The target is cytochrome c556 from Rhodobacterales.

Target sequence: MNRTTLAIGIALALVAGGALAHSGVKNATVLARMELMKDMGRQMKVLGRMDKGFINFDAGAVQVAVARIAVLAEKTPTLFEAPAQDPNSEALPVIWDDFSTFAQEAQALEMVTARLTIVQQIDLHPALKQLGAACKSCHGRFRK

Starting nanobody, numbered sequentially along the chain: EVQLVESGGGLVQAGGSLRLSCVASGITSRLRIMAWYRQPPGNERDWVATILRENPQYADSVKGRFTVSRDNAKNTLYLQMNSLEPEDTATYYCWDFYHEIWGQGTLVTVSS

Backbone model:
């Protein structure tokens, strides 16, 4: 039995497990919030890369990215409802001082996704401006 | 905890129509964003249509021929397929974005 093959399989599993750990973040709720915002950013990046022509326009891929942003926006108020903080988190305590406004910002992003029509590449730029404005509105008050 | 079951597939002549159903069961309060995909024989799954709340979007190949809709009282997503072409032959899958689950699929065969 060749142990080299087994070691390769183990290394892949360890790399995957290692990718789930974030530097210094111990609170599982805070970690989930950080992962939600990273996933949001990944979807915005997919749309941005199509807009700039770094990858080919694909209407199906656009629908996946927009739908994922909508789902993540829908999950945001529930995930952030309980106060929890970590020194490594960029989330501001004011979220819980003015949670109704925070939840409204998340709902506004979801509603932007529901109103978008993206059928060809030229539609991406105005769509990204709308999505980006909603992101900036929330981050200007609630993120470091 | 959510299950999706598609039905309504079958054999139909080119130019004909079918209506597919996707019935959701379990905890269904988060079924705002759903889609239809299809997998032609020997090929990858292709996006067909998405409905986000009440805003439908369609792949170019099906625009004007297919209509996605839903009945929230029945927890059912529909795909009305008109003017069917042999190229529409595929297994059609329902997908829910929130729960990230597929149905089992329903086969549509369009004969020339």
């Amino acid at each position: 039995m060749n142990r080299t093959t087994l070691a390769i399989g183990i290394a892949l599993a360890l790399v995957a497990g290692g990718a789930l750990a974030h530097s210094g973040v111990k609170n599982a709720t805070v970690l989930a919030r950080m992962e939600l915002m990273k996933d949001m950013g990944r979807q915005m990046k997919v749309l941005g890369r199509m807009d700039k022509g770094f990858i080919n326009f694909d209407a199906g891929a656009v629908q996946v990215a927009v739908a994922r942003i909508a789902v993540l926006a829908e999950k945001t108020p529930t995930l952030f409802e309980a106060p929890a903080q970590d020194p490594n988190s960029e989330a501001l305590p004011v979220i819980w001082d003015d949670f109704s406004t925070f939840a409204q910002e998340a709902q506004a992003l979801e509603m932007v996704t529901a109103r978008l029509t993206i059928v060809q590449q030229i539609d991406l730029h105005p769509a990204l401006k709308q999505l980006g404005a909603a992101c900036k509105s929330c981050h200007g008050r609630f993120r470091k | 905890e959510v299950q999706l079951v598609e039905s309504g597939g079958g054999l139909v002549q080119a130019g004909g129509s079918l209506r597919l159903s996707c019935v959701a069961s379990g905890i269904t309060s988060r079924l705002r964003i759903m889609a239809w995909y299809r997998q032609p024989p020997g090929n990858e799954r292709d996006w067909v249509a998405t409905i986000l709340r009440e805003n439908p979007q369609y792949a170019d190949s099906v625009k004007g021929r297919f209509t996605v809709s839903r009945d929230n009282a029945k927890n059912t997503l529909y795909l009305q397929m008109n003017s069917l072409e042999p190229e529409d032959t595929a297994t059609y899958y329902c997908w829910d974005f929130y729960h990230e689950i597929w149905g089992q699929g329903t086969l549509v065969t369009v004969s020339s």

All structures and binding outcomes here come from computational prediction, not from measurement.

## Candidate 1: T50K and Y98I

The binder's T50, in CDR2, only grazes target Q63, while Y98, in CDR3, lies against target V71, E74 and K75. Changing them to lysine and isoleucine ranks far worse than the starting design, and no reliable binding arrangement emerges. A long charged side chain may fit poorly at position 50, and isoleucine lacks tyrosine's broad ring, but the effects cannot be separated.

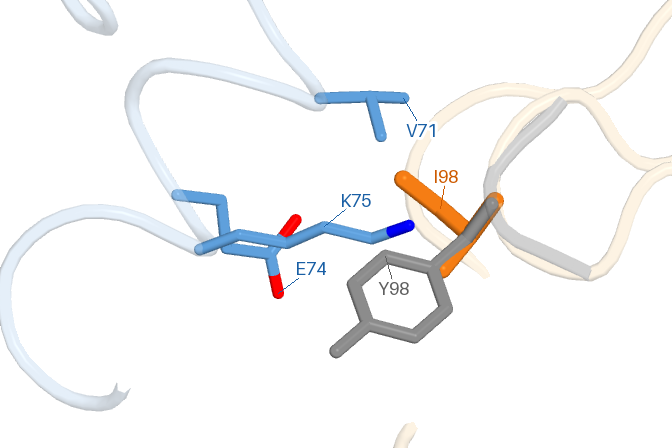
Y98I overlaid on the starting pose near target V71, E74 and K75, with the old side chain gray, the new one orange and target residues blue. In every panel, a dashed line is a polar contact in that particular model; some don't hold up in repeat predictions, and the text doesn't count them.

## Candidate 2: T50N

The same threonine beside target Q63 becomes asparagine, with no other change. The modelled interaction gets much weaker, and the binder's placement becomes uncertain. Threonine's slight contact does not explain so large an effect; its branched shape may support the local β-strand.

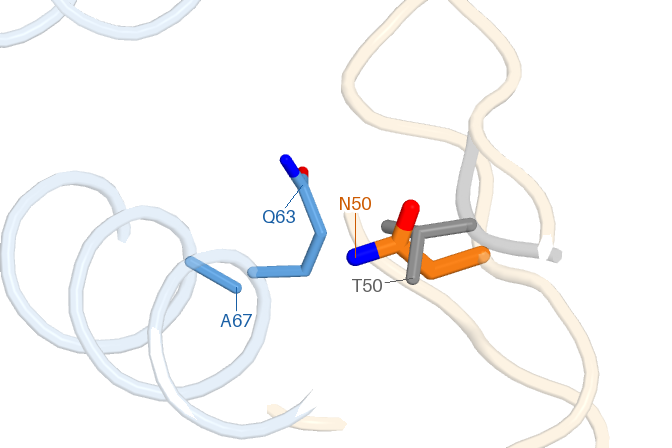
T50N with target Q63 and A67.

## Candidate 3: I33L and F97W

In CDR1, I33 rests on target A67, A70 and V71, and in CDR3, F97 covers target V64 and A67. Substituting leucine and tryptophan is expected to reduce affinity sharply, and yields no dependable pose. Both remain hydrophobic, so shape or bulk may be the difficulty on this compact helical patch.

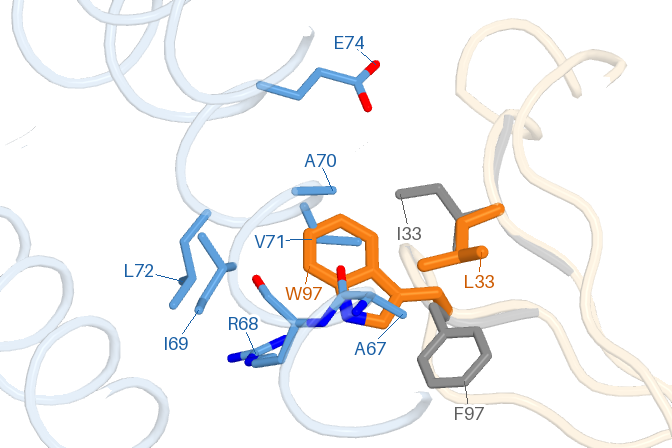
F97W and I33L overlaid on the starting pose near target A67, A70 and V71.

## Candidate 4: R30L and R53E

R30 in CDR1 forms a salt bridge with target E74. R53 in CDR2 forms one with target E110 and also leans on M111. With leucine and glutamate in their places, the design ranks far worse and cannot be docked with confidence. Glutamate could repel E110, although the pairing leaves each change's share unknown.

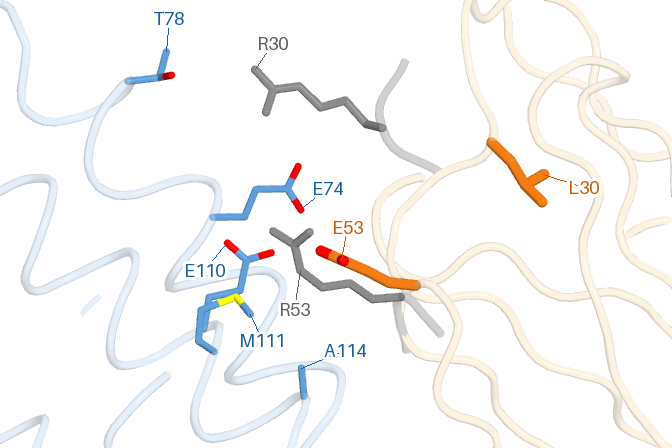
R53E and R30L overlaid on the starting pose near target E74, E110 and M111.

## Candidate 5: L52S

The binder's L52, in CDR2, nestles against target A70, T113 and A114. Serine here makes the modelled interaction much weaker, leaving no trustworthy complex. These target side chains are short, so the binder probably has to supply the volume that fills the space between them, and serine offers little.

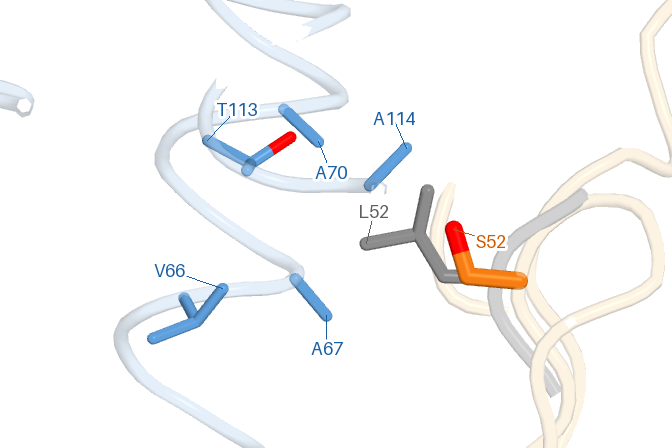
L52S with target A70, T113 and A114.

## Candidate 6: R53D

This single change puts aspartate in place of the arginine that meets target E110 and M111. A large drop in affinity is expected, and the pose is unresolved. Aspartate likely replaces attraction to E110 with repulsion, and it lacks the long hydrocarbon stem that arginine can lay against methionine.

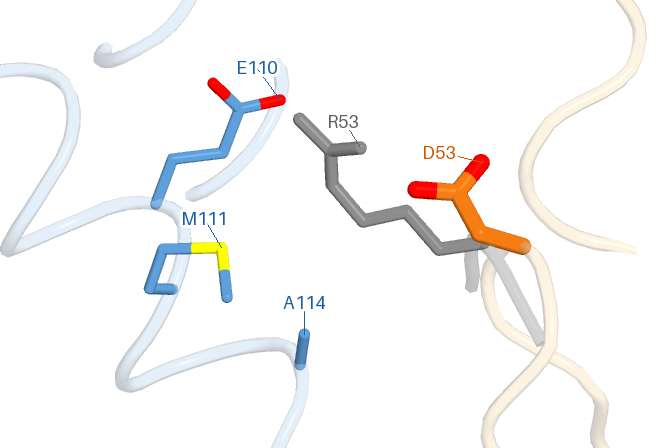
R53D with target E110, M111 and A114.

## Candidate 7: R30L and I33L

Both CDR1 residues become leucine: R30, which pairs with target E74, and I33, which touches target A67, A70 and V71. The candidate ranks far worse, with no convincing placement. Leucine branches farther from the backbone than isoleucine and may sit awkwardly at position 33, but neither change is tested alone.

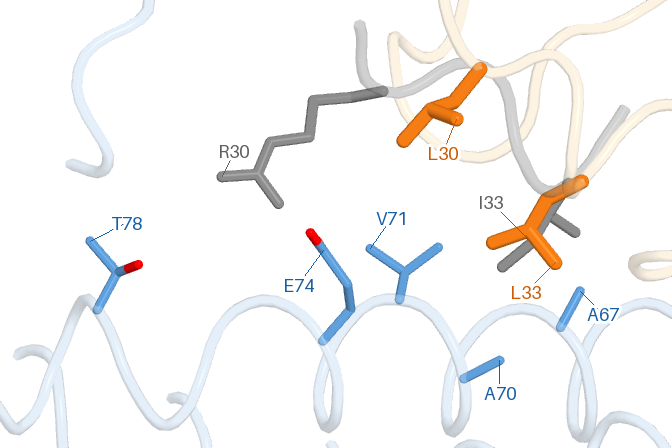
I33L and R30L with target A67, A70, V71 and E74.

## Candidate 8: R30Y and F97V

Tyrosine replaces the arginine paired with target E74, and valine replaces the phenylalanine over target V64 and A67. The modelled interaction weakens greatly, and its geometry is unreliable. Valine may be too short to cover the nonpolar patch under the ring, though the tyrosine's contribution is unknown.

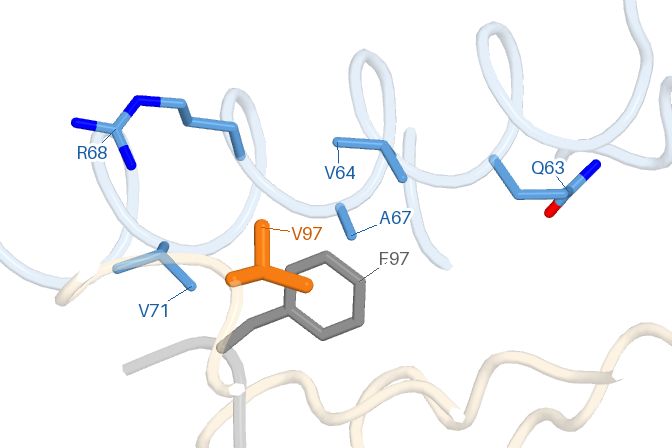
F97V with target V64, A67 and V71.

## Candidate 9: R30P and F97W

R30, the partner of target E74, becomes proline, while F97, against target V64 and A67, grows to tryptophan. This combination ranks far worse and gives no settled pose. Proline could distort CDR1 at this point, or the larger ring could crowd the target helix.

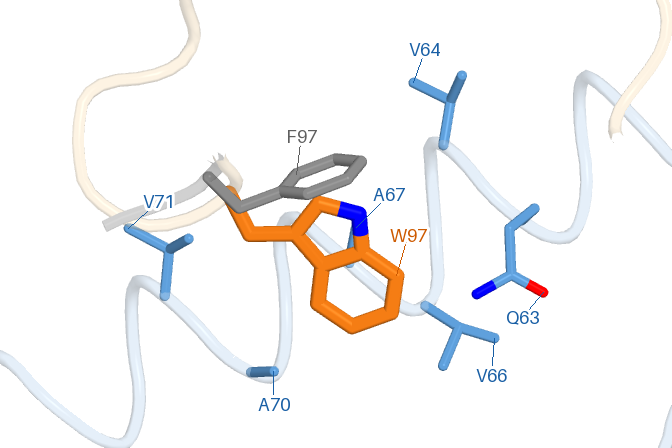
F97W with target V64, A67 and V71.

## Candidate 10: F97L and Y98Q

These adjacent CDR3 rings together span target V64, A67, V71, E74 and K75. Exchanging them for leucine and glutamine is expected to reduce affinity substantially, and the model finds no credible arrangement. Removing both aromatics plausibly strips away much of the flat surface that CDR3 presents to the helix.

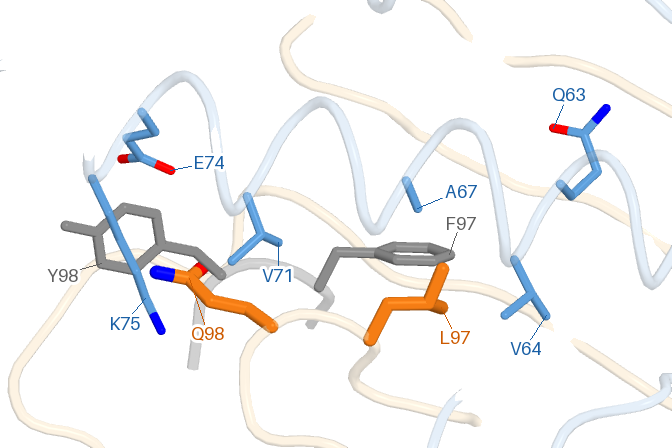
F97L and Y98Q with target V64, A67, V71, E74 and K75.

## Candidate 11: L52I and F97H

Isoleucine replaces the leucine against target A70, T113 and A114, and histidine replaces the phenylalanine against target V64 and A67. The design ranks worse. I52 retains leucine's partners, whereas H97 touches A67 but loses V64. The smaller, more polar ring is therefore the likelier cause, although it is not isolated.

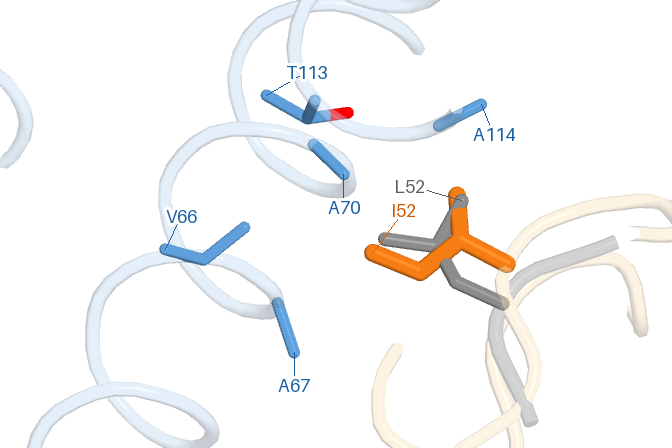
L52I with target A70, T113 and A114.

## Candidate 12: L52V and R53S

Two neighbors in CDR2 shrink: L52, which contacts target A70, T113 and A114, and R53, which contacts target E110 and M111. The modelled interaction gets far weaker, with no well-defined pose. Valine may underfill its site, and serine cannot form a salt bridge; either loss could matter.

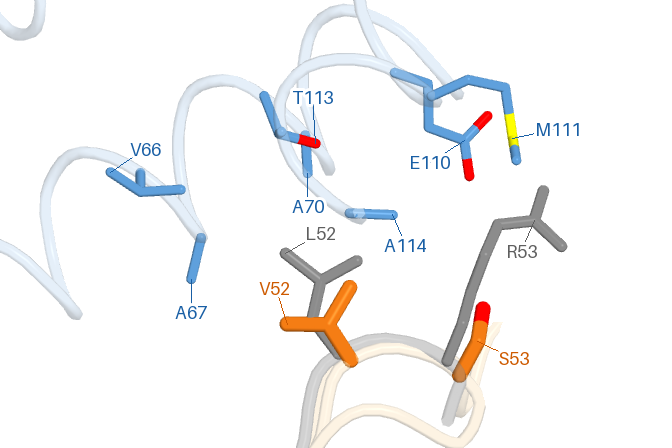
L52V and R53S overlaid on the starting pose near target A70, E110, M111, T113 and A114.

## Candidate 13: N55W

The binder's N55, in CDR2, hydrogen bonds to the backbone of target A114 and L116 and also rests on A114. Tryptophan in its place ranks far worse, and the docking is uncertain. A small amide suits the exposed backbone where a target helix ends, and a bulky indole probably cannot reproduce that fit.

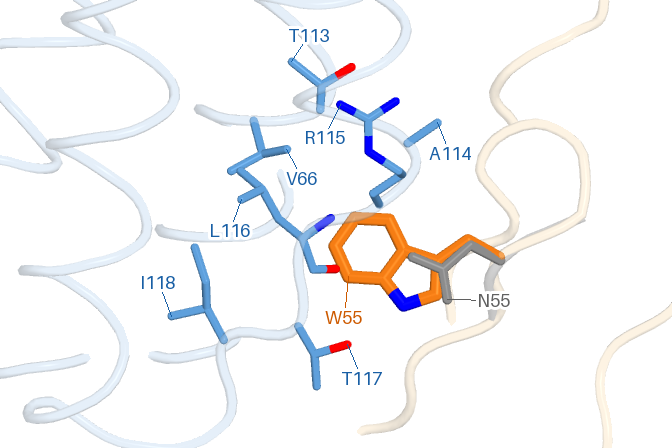
N55W overlaid on the starting pose near target A114, R115 and L116.

## Candidate 14: R32G and Q57F

R32 in CDR1 lies along target E74 and forms salt bridges with both E74 and E110, while Q57 in CDR2 touches target Q63. Glycine and phenylalanine at these positions are expected to reduce affinity heavily, and no reliable complex results. Glycine removes the charge and may loosen the loop, while phenylalanine may be too bulky beside Q63.

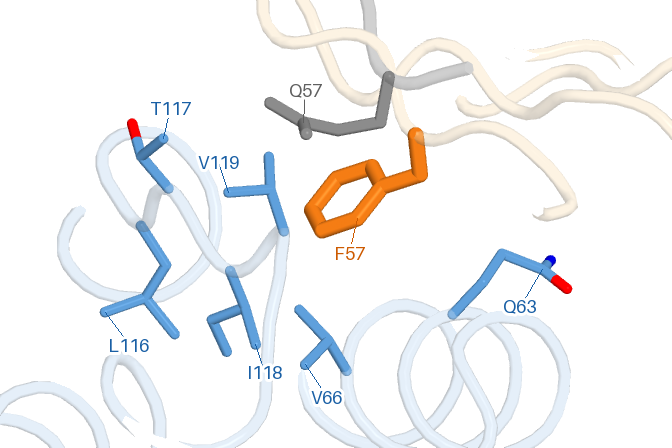
Q57F with target Q63, V66 and L116.

## Candidate 15: R32S and Y98N

R32 pairs with target E74 and E110, and Y98 covers target V71, E74 and K75. With serine and asparagine substituted, the candidate ranks far worse and lacks a dependable pose. Both original residues meet E74, so shortening them together may leave that part of the helix uncovered. The starting design is still the current lead.

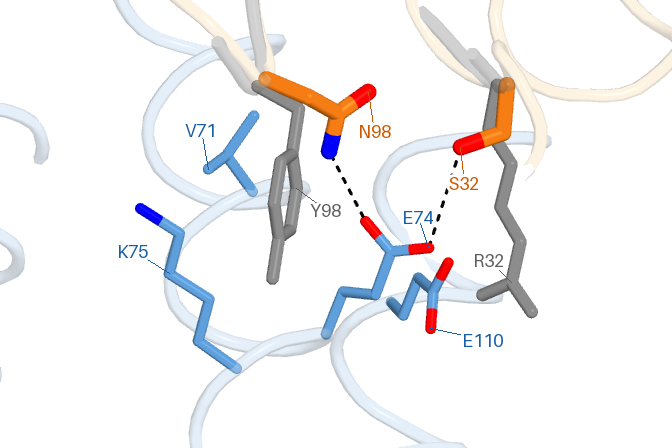
Y98N and R32S with target V71, E74, K75 and E110.

## Candidate 16: R30Y and L52H

Tyrosine replaces the R30 that pairs with target E74, and histidine replaces the L52 that sits against target A70, T113 and A114. The modelled interaction gets stronger, and this design becomes the current lead.

Y30 only brushes target E74 and T78. H52 keeps T113 and A114 and adds a hydrogen bond to target E110. Elsewhere, R32 loses its salt bridge with E110, and I33 loses contact with target V71. The new hydrogen bond may help offset these losses, but neither change can be credited alone. The salt bridge from position 30 is evidently dispensable in this setting.

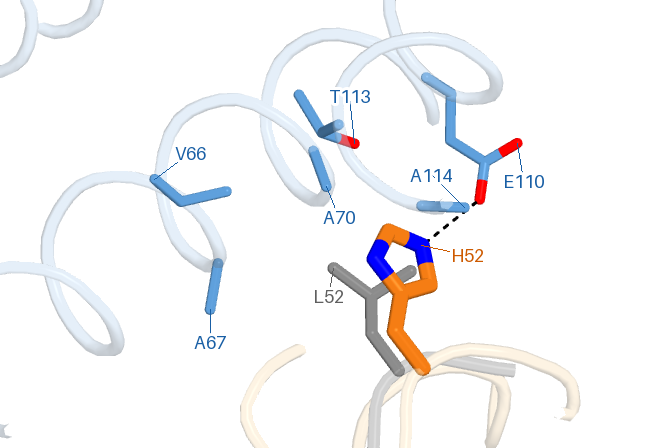
L52H with target E110, T113 and A114.

## Candidate 17: H52I and Q57N

In the current lead, H52 hydrogen bonds to target E110 and touches T113 and A114. Q57 contacts target Q63 and, in this pose, hydrogen bonds to the L116 backbone. Changing them to isoleucine and asparagine is expected to enhance affinity, so both changes are carried forward along with Y30.

Those hydrogen bonds disappear, but I52 fits against target V66, A70, T113 and A114, and N57 keeps Q63. Binder I33 regains target V71, and binder N55 settles against target A114. Closer nonpolar packing may outweigh the lost polar contacts, though the two changes are not separated. Isoleucine's presence here also supports F97H as the likelier problem in candidate 11.

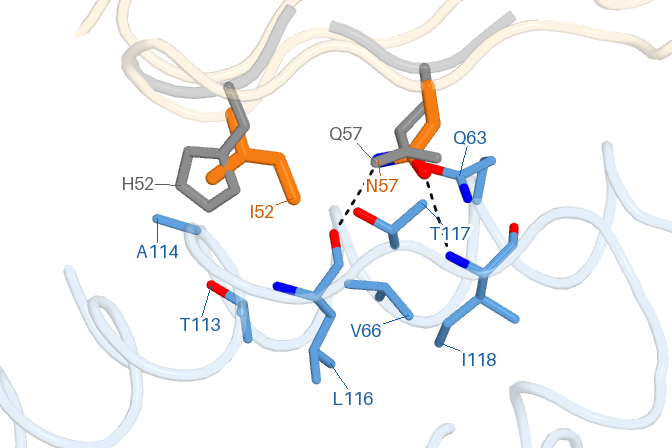
H52I and Q57N with target Q63, V66, T113, A114 and L116.

## Candidate 18: I33P

In the current lead, I33 contacts target A67, A70 and V71. Proline at this position ranks better, and the change is kept.

P33 retains A67 and V71 but not A70. Binder R32 now lies against target E74, while Y30 gives up its packing there and I52 loses A70. These contacts alone do not explain the gain. Proline's compact ring may hold CDR1 in a favorable shape while still offering a nonpolar surface.

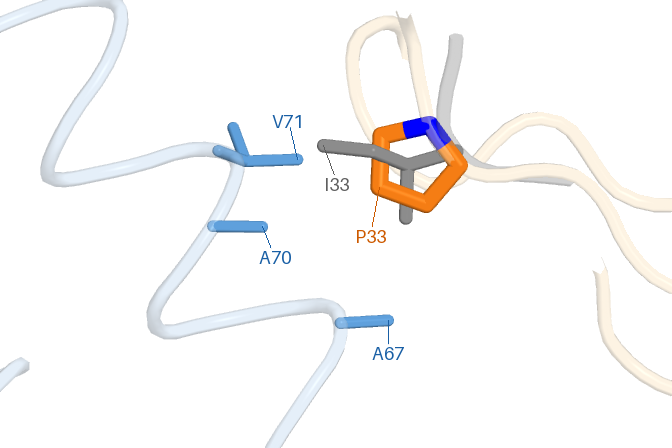
I33P with target A67, A70 and V71, the previous binder overlaid on the new pose.

## What the predictions favor

Candidate 18 is the best design overall. It carries R30Y, I33P, L52I and Q57N, ranks far better than the start, and has a confidently predicted interface.

Final sequence: EVQLVESGGGLVQAGGSLRLSCVASGITSYLRPMAWYRQPPGNERDWVATIIRENPNYADSVKGRFTVSRDNAKNTLYLQMNSLEPEDTATYYCWDFYHEIWGQGTLVTVSS

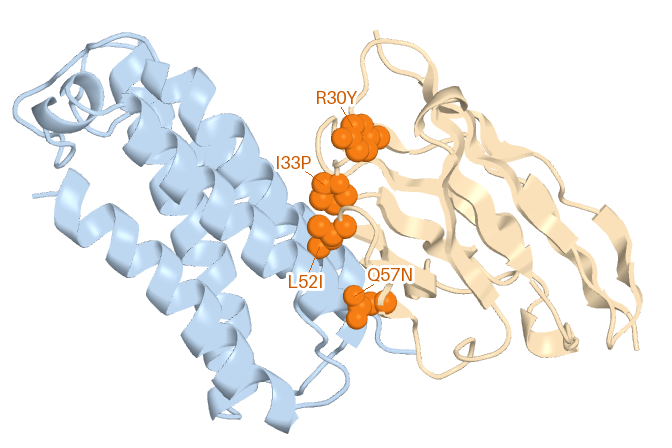
The final complex, with the target pale blue, the binder pale orange and side chains that differ from the start as orange spheres.

The predictions favor closely fitted nonpolar side chains over the target's helical surface. Compact P33 meets target A67 and V71, and I52 fills the space by target V66, A67, T113 and A114. Binder F97 covers target V64 and A67, and Y98 covers target V71, E74 and K75. Every candidate altering either ring ranks worse, although each also carries a second change. Framework W47, never varied, rests on target A59, G60 and Q63.

Around this core, the models favor complementary charges: binder R32 with target E74, binder R53 with target E110, and the untested binder E100 with target R68. They also favor a small amide at binder position 55 for the backbone of target A114 and L116, and threonine at position 50 beside target Q63. Tyrosine at 30 and asparagine at 57 are compatible with the best design, but their individual value is unknown.

The clearest things to avoid, each predicted to weaken binding greatly on its own, are aspartate at binder position 53, serine at 52, tryptophan at 55 and asparagine at 50. Overall, the predictions favor a snug fit over preserving every salt bridge and hydrogen bond.